Student: What surface does this binder cover?

Tutor: A patch on YtfJ, an uncharacterized Escherichia coli protein, where a helix and neighboring loops and strands present hydrophobic side chains among polar and charged ones. The structures and binding outcomes here are computed predictions rather than measurements, and only experiments could confirm them.

Student: The target sequence is: HQFETGQRVPPIGITDRGELVLDKDQFSYKTWNSAQLVGKVRVLQHIAGRTSAKEKNATLIEAIKSAKLPHDRYQTTTIVNTDDAIPGSGMFVRSSLESNKKLYPWSQFIVDSNGVALGAWQLDEESSAVVVLDKDGRVQWAKDGALTPEEVQQVMDLLQKLLK

The starting minibinder, 75 residues long, is: SEEEEEELSEDILEIFDFVFSFFLEAAEQDPDKLKGAREIYERFRKLLEENAGDIEKMMRILMRAMREVKKILSR

The two are predicted to dock like this:
Amino acid sequence: HQFETGQRVPPIGITDRGELVLDKDQFSYKTWNSAQLVGKVRVLQHIAGRTSAKEKNATLIEAIKSAKLPHDRYQTTTIVNTDDAIPGSGMFVRSSLESNKKLYPWSQFIVDSNGVALGAWQLDEESSAVVVLDKDGRVQWAKDGALTPEEVQQVMDLLQKLLK
Amino acid sequence: SEEEEEELSEDILEIFDFVFSFFLEAAEQDPDKLKGAREIYERFRKLLEENAGDIEKMMRILMRAMREVKKILSR
């Protein structure tokens, strides 16, 4: 991967499809770019639109949900790579994200239909990458792959420190 | 080919599981919705497995599963 501690992520823009927005019970997509990763402590997750990729770091995501981190200072950002060979699979993924966004409106979802983040950040295909960002958008911790239970704890401890 | 159909069938099952993981999360704070969504997941997962190799039918089963779970979530 191309993440360096103390630096912001390499800059990208995602226009197809971009950020899933819920406004007054209406869903739409808005152009998104990585400069928007400031203002809150953040876990940025990049996942392939496959169950095996999503499951790689499910333990971390459950730990974050259980910690009930303050939504005004913390955000999970998930980039879902839907650059996929199955016709129509993107519409299924988008519909499921919409249902999830209704329950978790403070979460950020980005749909990347062209593998822009995968290519620019040199991430593994069919995988999950996790990046911890401080409120200035600077990398504090990063891994491309499944976190061990020890690494999940390291990330949770880091989030608490950054949120102080 | 038979190999291509088998690969596509596995891909459809994987996408179904991926998509339903988000639907189940969307239902997790309402016990009645979660029960309904799990029943839909299990029933349609089995239907997809039983029709592996028939890509057109599997896509129709997936579309129906999506319609049914969205009804549960919108109640």

How are variants judged?

Tutor: Against the baseline, the best design so far. Swaps are always in the binder, which meets the target through helices 1 and 3.

Student: What does p.Asp17Asn with p.Val19Ala do?

Tutor: It is probably inferior by the score. Asn17 still touches target Thr51, but Ala19 gives up valine's packing against target Phe92, Val93 and Ser96, making only a backbone hydrogen bond to Ser96. Lost hydrophobic contact may be the cost, though neither swap is isolated.

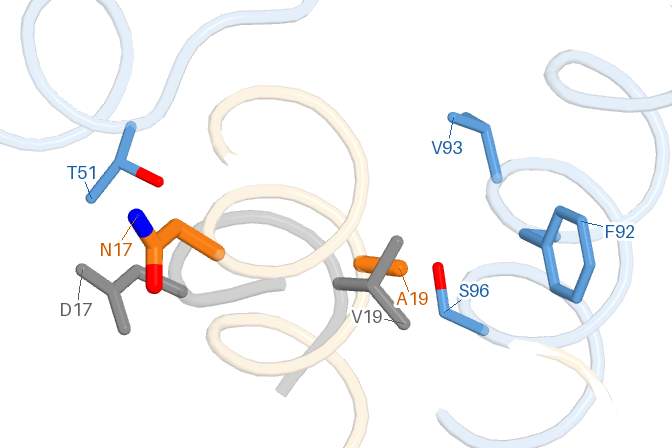
Swaps p.Val19Ala and p.Asp17Asn near target Thr51, Phe92 and Val93, with old side chains gray, new ones orange and target residues blue. Here and below, any dashes link polar atoms that lie close in one sampled model; the text counts only contacts that most of the models share.

Student: And p.Glu14Asp, p.Phe18Gly and p.Val19Ile?

Tutor: By the model, binding is about as likely, so the baseline stays. Phe18 nestles among target residues including Ile47, Val80 and Val93, whereas glycine only grazes Thr51. Asp14 lacks glutamate's salt bridge to target Arg50, and Ile19 still meets Phe92 and Val93. The contacts don't explain why these losses are tolerated.

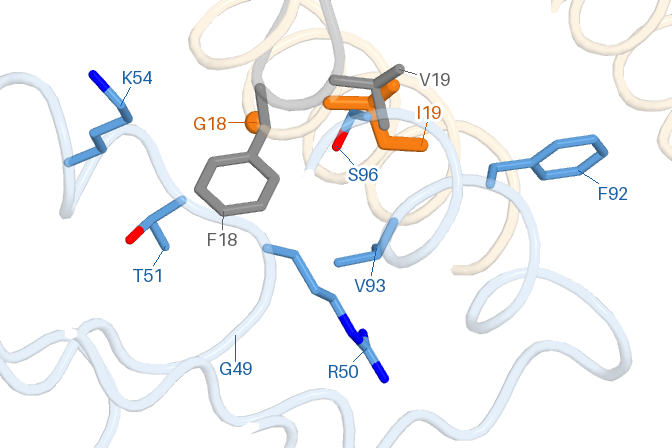
Swaps p.Phe18Gly and p.Val19Ile near target Thr51, Phe92 and Val93.

Student: How about p.Phe18Ser with p.Ala26Leu?

Tutor: That is far inferior by the score. Small, polar serine replaces the embedded ring, and leucine adds bulk where alanine meets target Ser99. Either might hurt, but the binder cannot be placed reliably, so its new contacts are unknown.

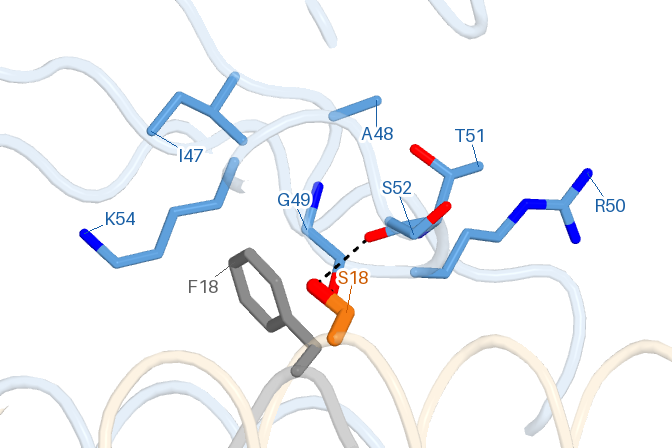
Swap p.Phe18Ser near target Ile47, Thr51 and Lys54.

Student: What of p.Glu14Asn, p.Val19Tyr and p.Leu62Tyr?

Tutor: The model finds this variant less likely to bind, and its placement is uncertain. Val19 and helix 3's Leu62 both touch target Phe92, so tyrosines might crowd it. Asparagine also removes the charge that pairs with target Arg50.

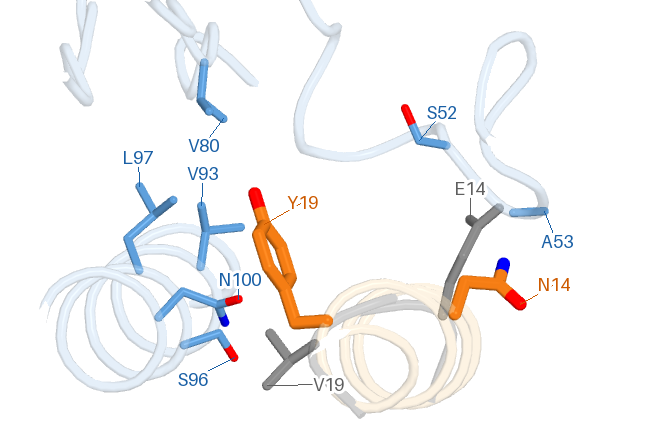
Swaps p.Val19Tyr and p.Glu14Asn near target Ser52, Val93 and Ser96, with the old binder overlaid on the new pose.

Student: And p.Phe18Glu alone?

Tutor: Probably inferior by the score. Glutamate hydrogen-bonds to the target backbone at Ser52, Ala53 and Lys54, abandoning Ile47, Val80 and Val93. Those bonds may not repay the cost of bringing a charge into a partly hydrophobic site.

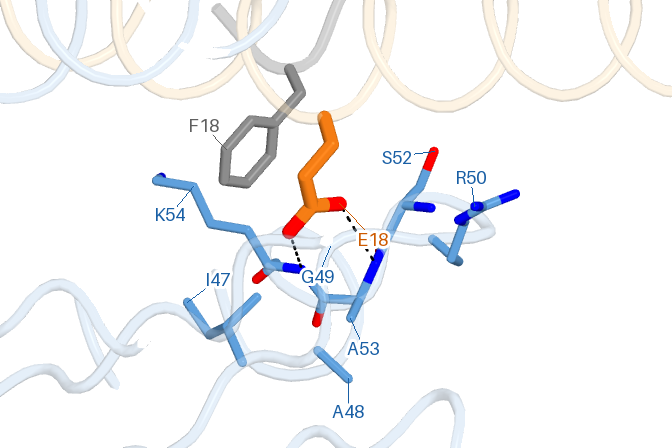
Swap p.Phe18Glu near target Ile47, Ser52, Ala53 and Lys54.

Student: What happens with p.Ala26Met?

Tutor: It is level by the score and isn't kept. Methionine reaches beyond target Ser99 to Asn100 and Leu103, while binder Phe18 loses touch with target Arg50 and Thr51, perhaps cancelling the gain.

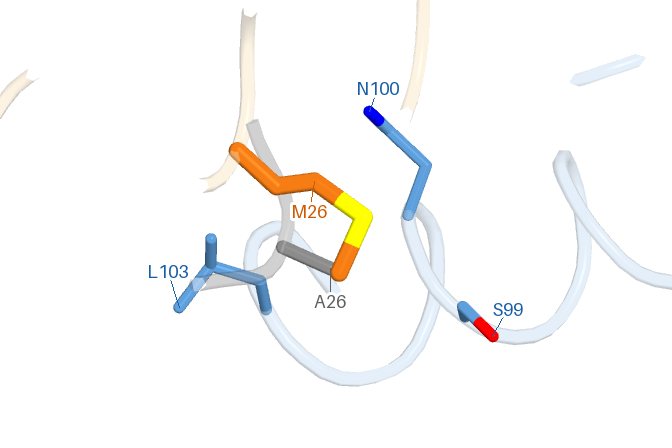
Swap p.Ala26Met near target Ser99, Asn100 and Leu103.

Student: And p.Glu28Ala with p.Leu62Asp?

Tutor: By the model, binding is probably less likely. Alanine forfeits a salt bridge to target Lys65 and a hydrogen bond to Tyr104. Asp62 still meets target Phe92, but carboxylates generally suit aromatic faces poorly. Either could be responsible.

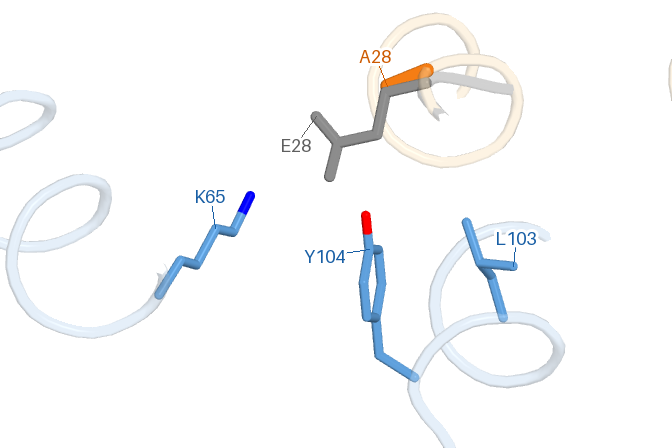
Swap p.Glu28Ala near target Lys65, Leu103 and Tyr104.

Student: What about p.Phe22Val, p.Phe23Gln and p.Glu25Gln?

Tutor: The score rates it far inferior, and no dependable bound arrangement emerges. In the baseline, Phe22 lies against target Leu97 and Phe109, Phe23 covers Ser95, Ser96 and Ser99, and Glu25 pairs with Lys54. Removing both rings and the charge plausibly strips away too much support.

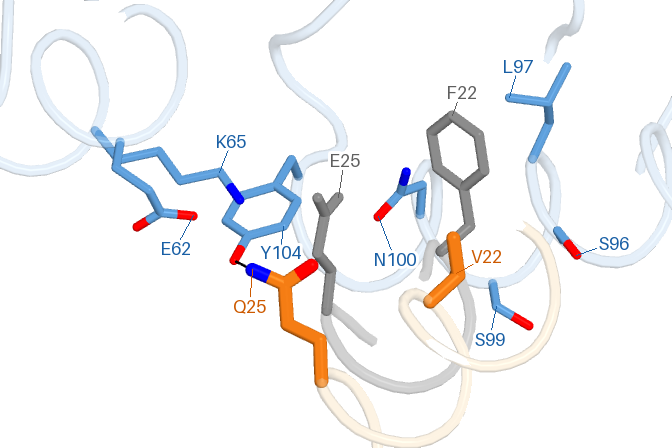
Swaps p.Phe22Val and p.Glu25Gln near target Glu62, Leu97 and Asn100.

Student: And p.Glu14Asp alone?

Tutor: It is superior by the score and becomes the baseline. The shorter side chain trades the salt bridge with target Arg50 for added hydrogen bonds to Thr51, including its backbone. Aspartate's reach seems to suit this spot, which might also have offset the losses in the Gly18 variant.

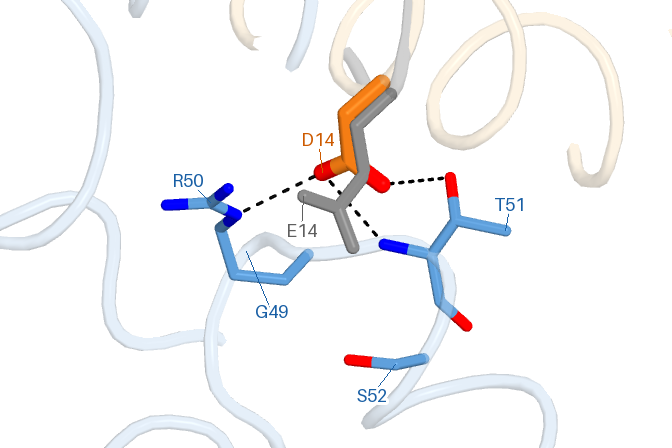
Swap p.Glu14Asp near target Arg50 and Thr51.

Student: What do p.Phe23Tyr and p.Met63Lys do?

Tutor: They leave the modelled likelihood of binding about unchanged, so neither is adopted here. Tyrosine covers the same target serines and adds a hydrogen bond to Ser95. Lys63 rests against target Phe92, as methionine does.

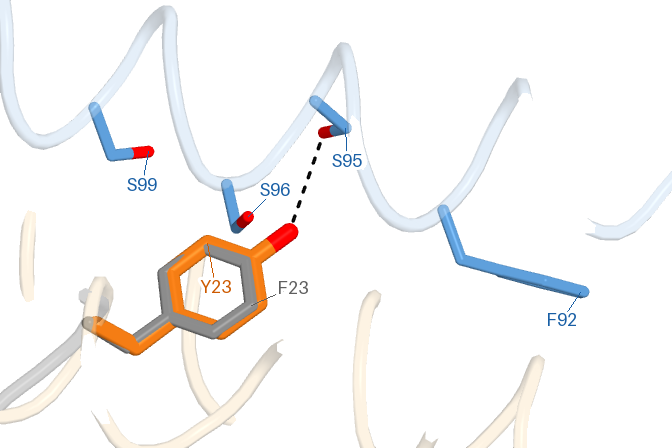
Swap p.Phe23Tyr near target Phe92, Ser95, Ser96 and Ser99.

Student: And p.Asp14Glu, p.Phe18Asn and p.Glu25Leu?

Tutor: Far less likely to bind, by the model, which offers no trustworthy placement. This undoes the aspartate gain, makes position 18 polar, and removes the carboxylate that engages target Lys54 and Asn100. Their effects cannot be separated.

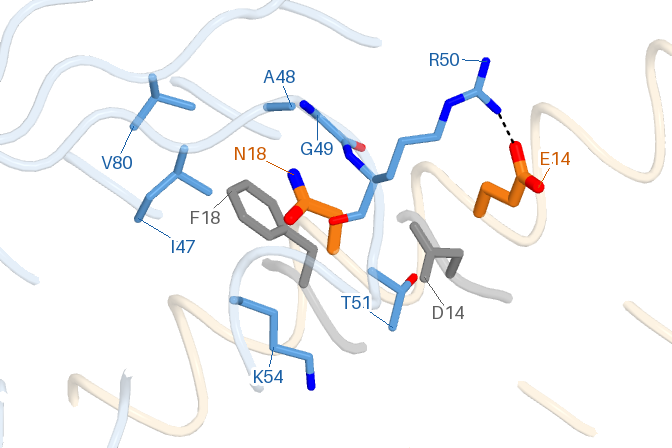
Swaps p.Phe18Asn and p.Asp14Glu near target Ile47, Arg50 and Thr51.

Student: How do p.Glu5Leu, p.Leu8Lys and p.Val69Ala fare?

Tutor: The score shows a rough tie, and the baseline stands. Before and after, positions 5 and 69 make no lasting target contact, and position 8 only brushes target Ile86, so they appear peripheral.

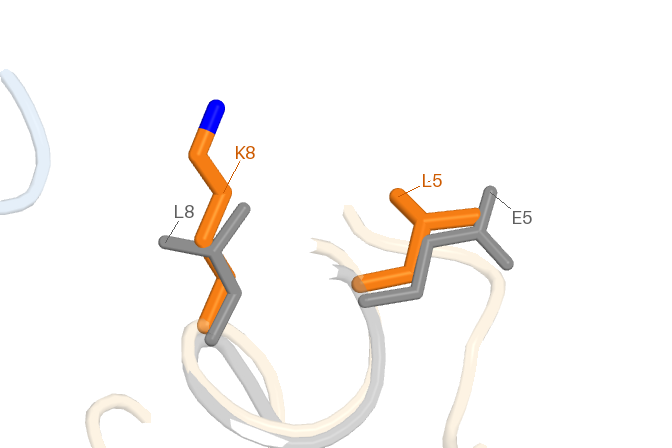
Swaps p.Leu8Lys and p.Glu5Leu, with no target residue near enough to draw.

Student: What if p.Asp11Glu joins p.Phe23Tyr and p.Met63Lys?

Tutor: That variant is superior by the score, and all three enter the baseline. Glu11 stays against target Ile86 but loses the Arg50 salt bridge, while Tyr23 and Lys63 preserve their predecessors' packing. Since that pair alone is neutral, Glu11 seems to make the difference in this combination, though the contacts don't show why.

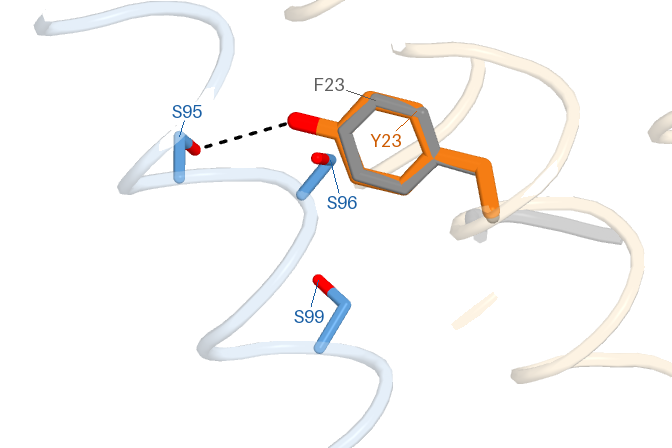
Swap p.Phe23Tyr near target Ser95, Ser96 and Ser99.

Student: And p.Val19Thr with p.Phe22Trp?

Tutor: By the model it is more likely to bind, and both are kept. Threonine, shaped much like valine, retains target Phe92, Val93 and Ser96. Tryptophan loses a backbone hydrogen bond to target Asn100 but keeps phenylalanine's packing and also reaches Ile47. The larger ring may fill the site better, although neither swap is tested alone.

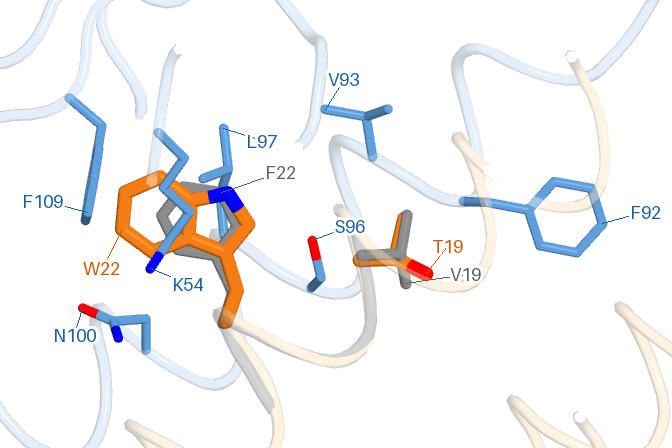
Swaps p.Phe22Trp and p.Val19Thr near target Phe92, Leu97 and Phe109.

Student: Which design is best overall?

Tutor: That one, far superior to the start by the score, with a confidently predicted interface. It carries p.Asp11Glu, p.Glu14Asp, p.Val19Thr, p.Phe22Trp, p.Phe23Tyr and p.Met63Lys: SEEEEEELSEEILDIFDFTFSWYLEAAEQDPDKLKGAREIYERFRKLLEENAGDIEKMMRILKRAMREVKKILSR

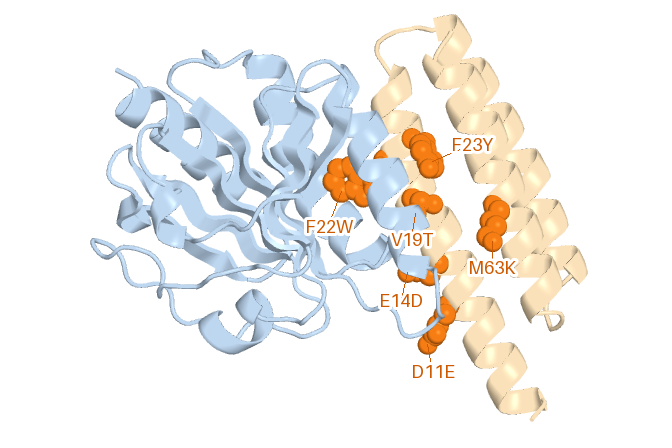
The final complex, with the target pale blue, the binder pale orange and side chains changed from the start as orange spheres.

Student: So what does this target want from a binder?

Tutor: The predictions favor aromatic side chains on helix 1: Phe18 against target Ile47, Val80 and Val93, Trp22 against target Leu97 and Phe109, and phenylalanine or tyrosine at 23 over the serines. They favor a compact, branched residue at 19, and helix 3 side chains offering nonpolar surface to target Phe92. Around this core, they prefer Asp14 bonding to target Thr51, probably Glu11 beside target Ile86, and perhaps Glu25 and Glu28 near target Lys65.

They disfavor polar replacements at 18, although glycine is tolerated in one combination. Alanine or tyrosine at 19, aspartate or tyrosine at 62, and losing both rings at 22 and 23 also look worth avoiding, though that evidence comes only from combined swaps.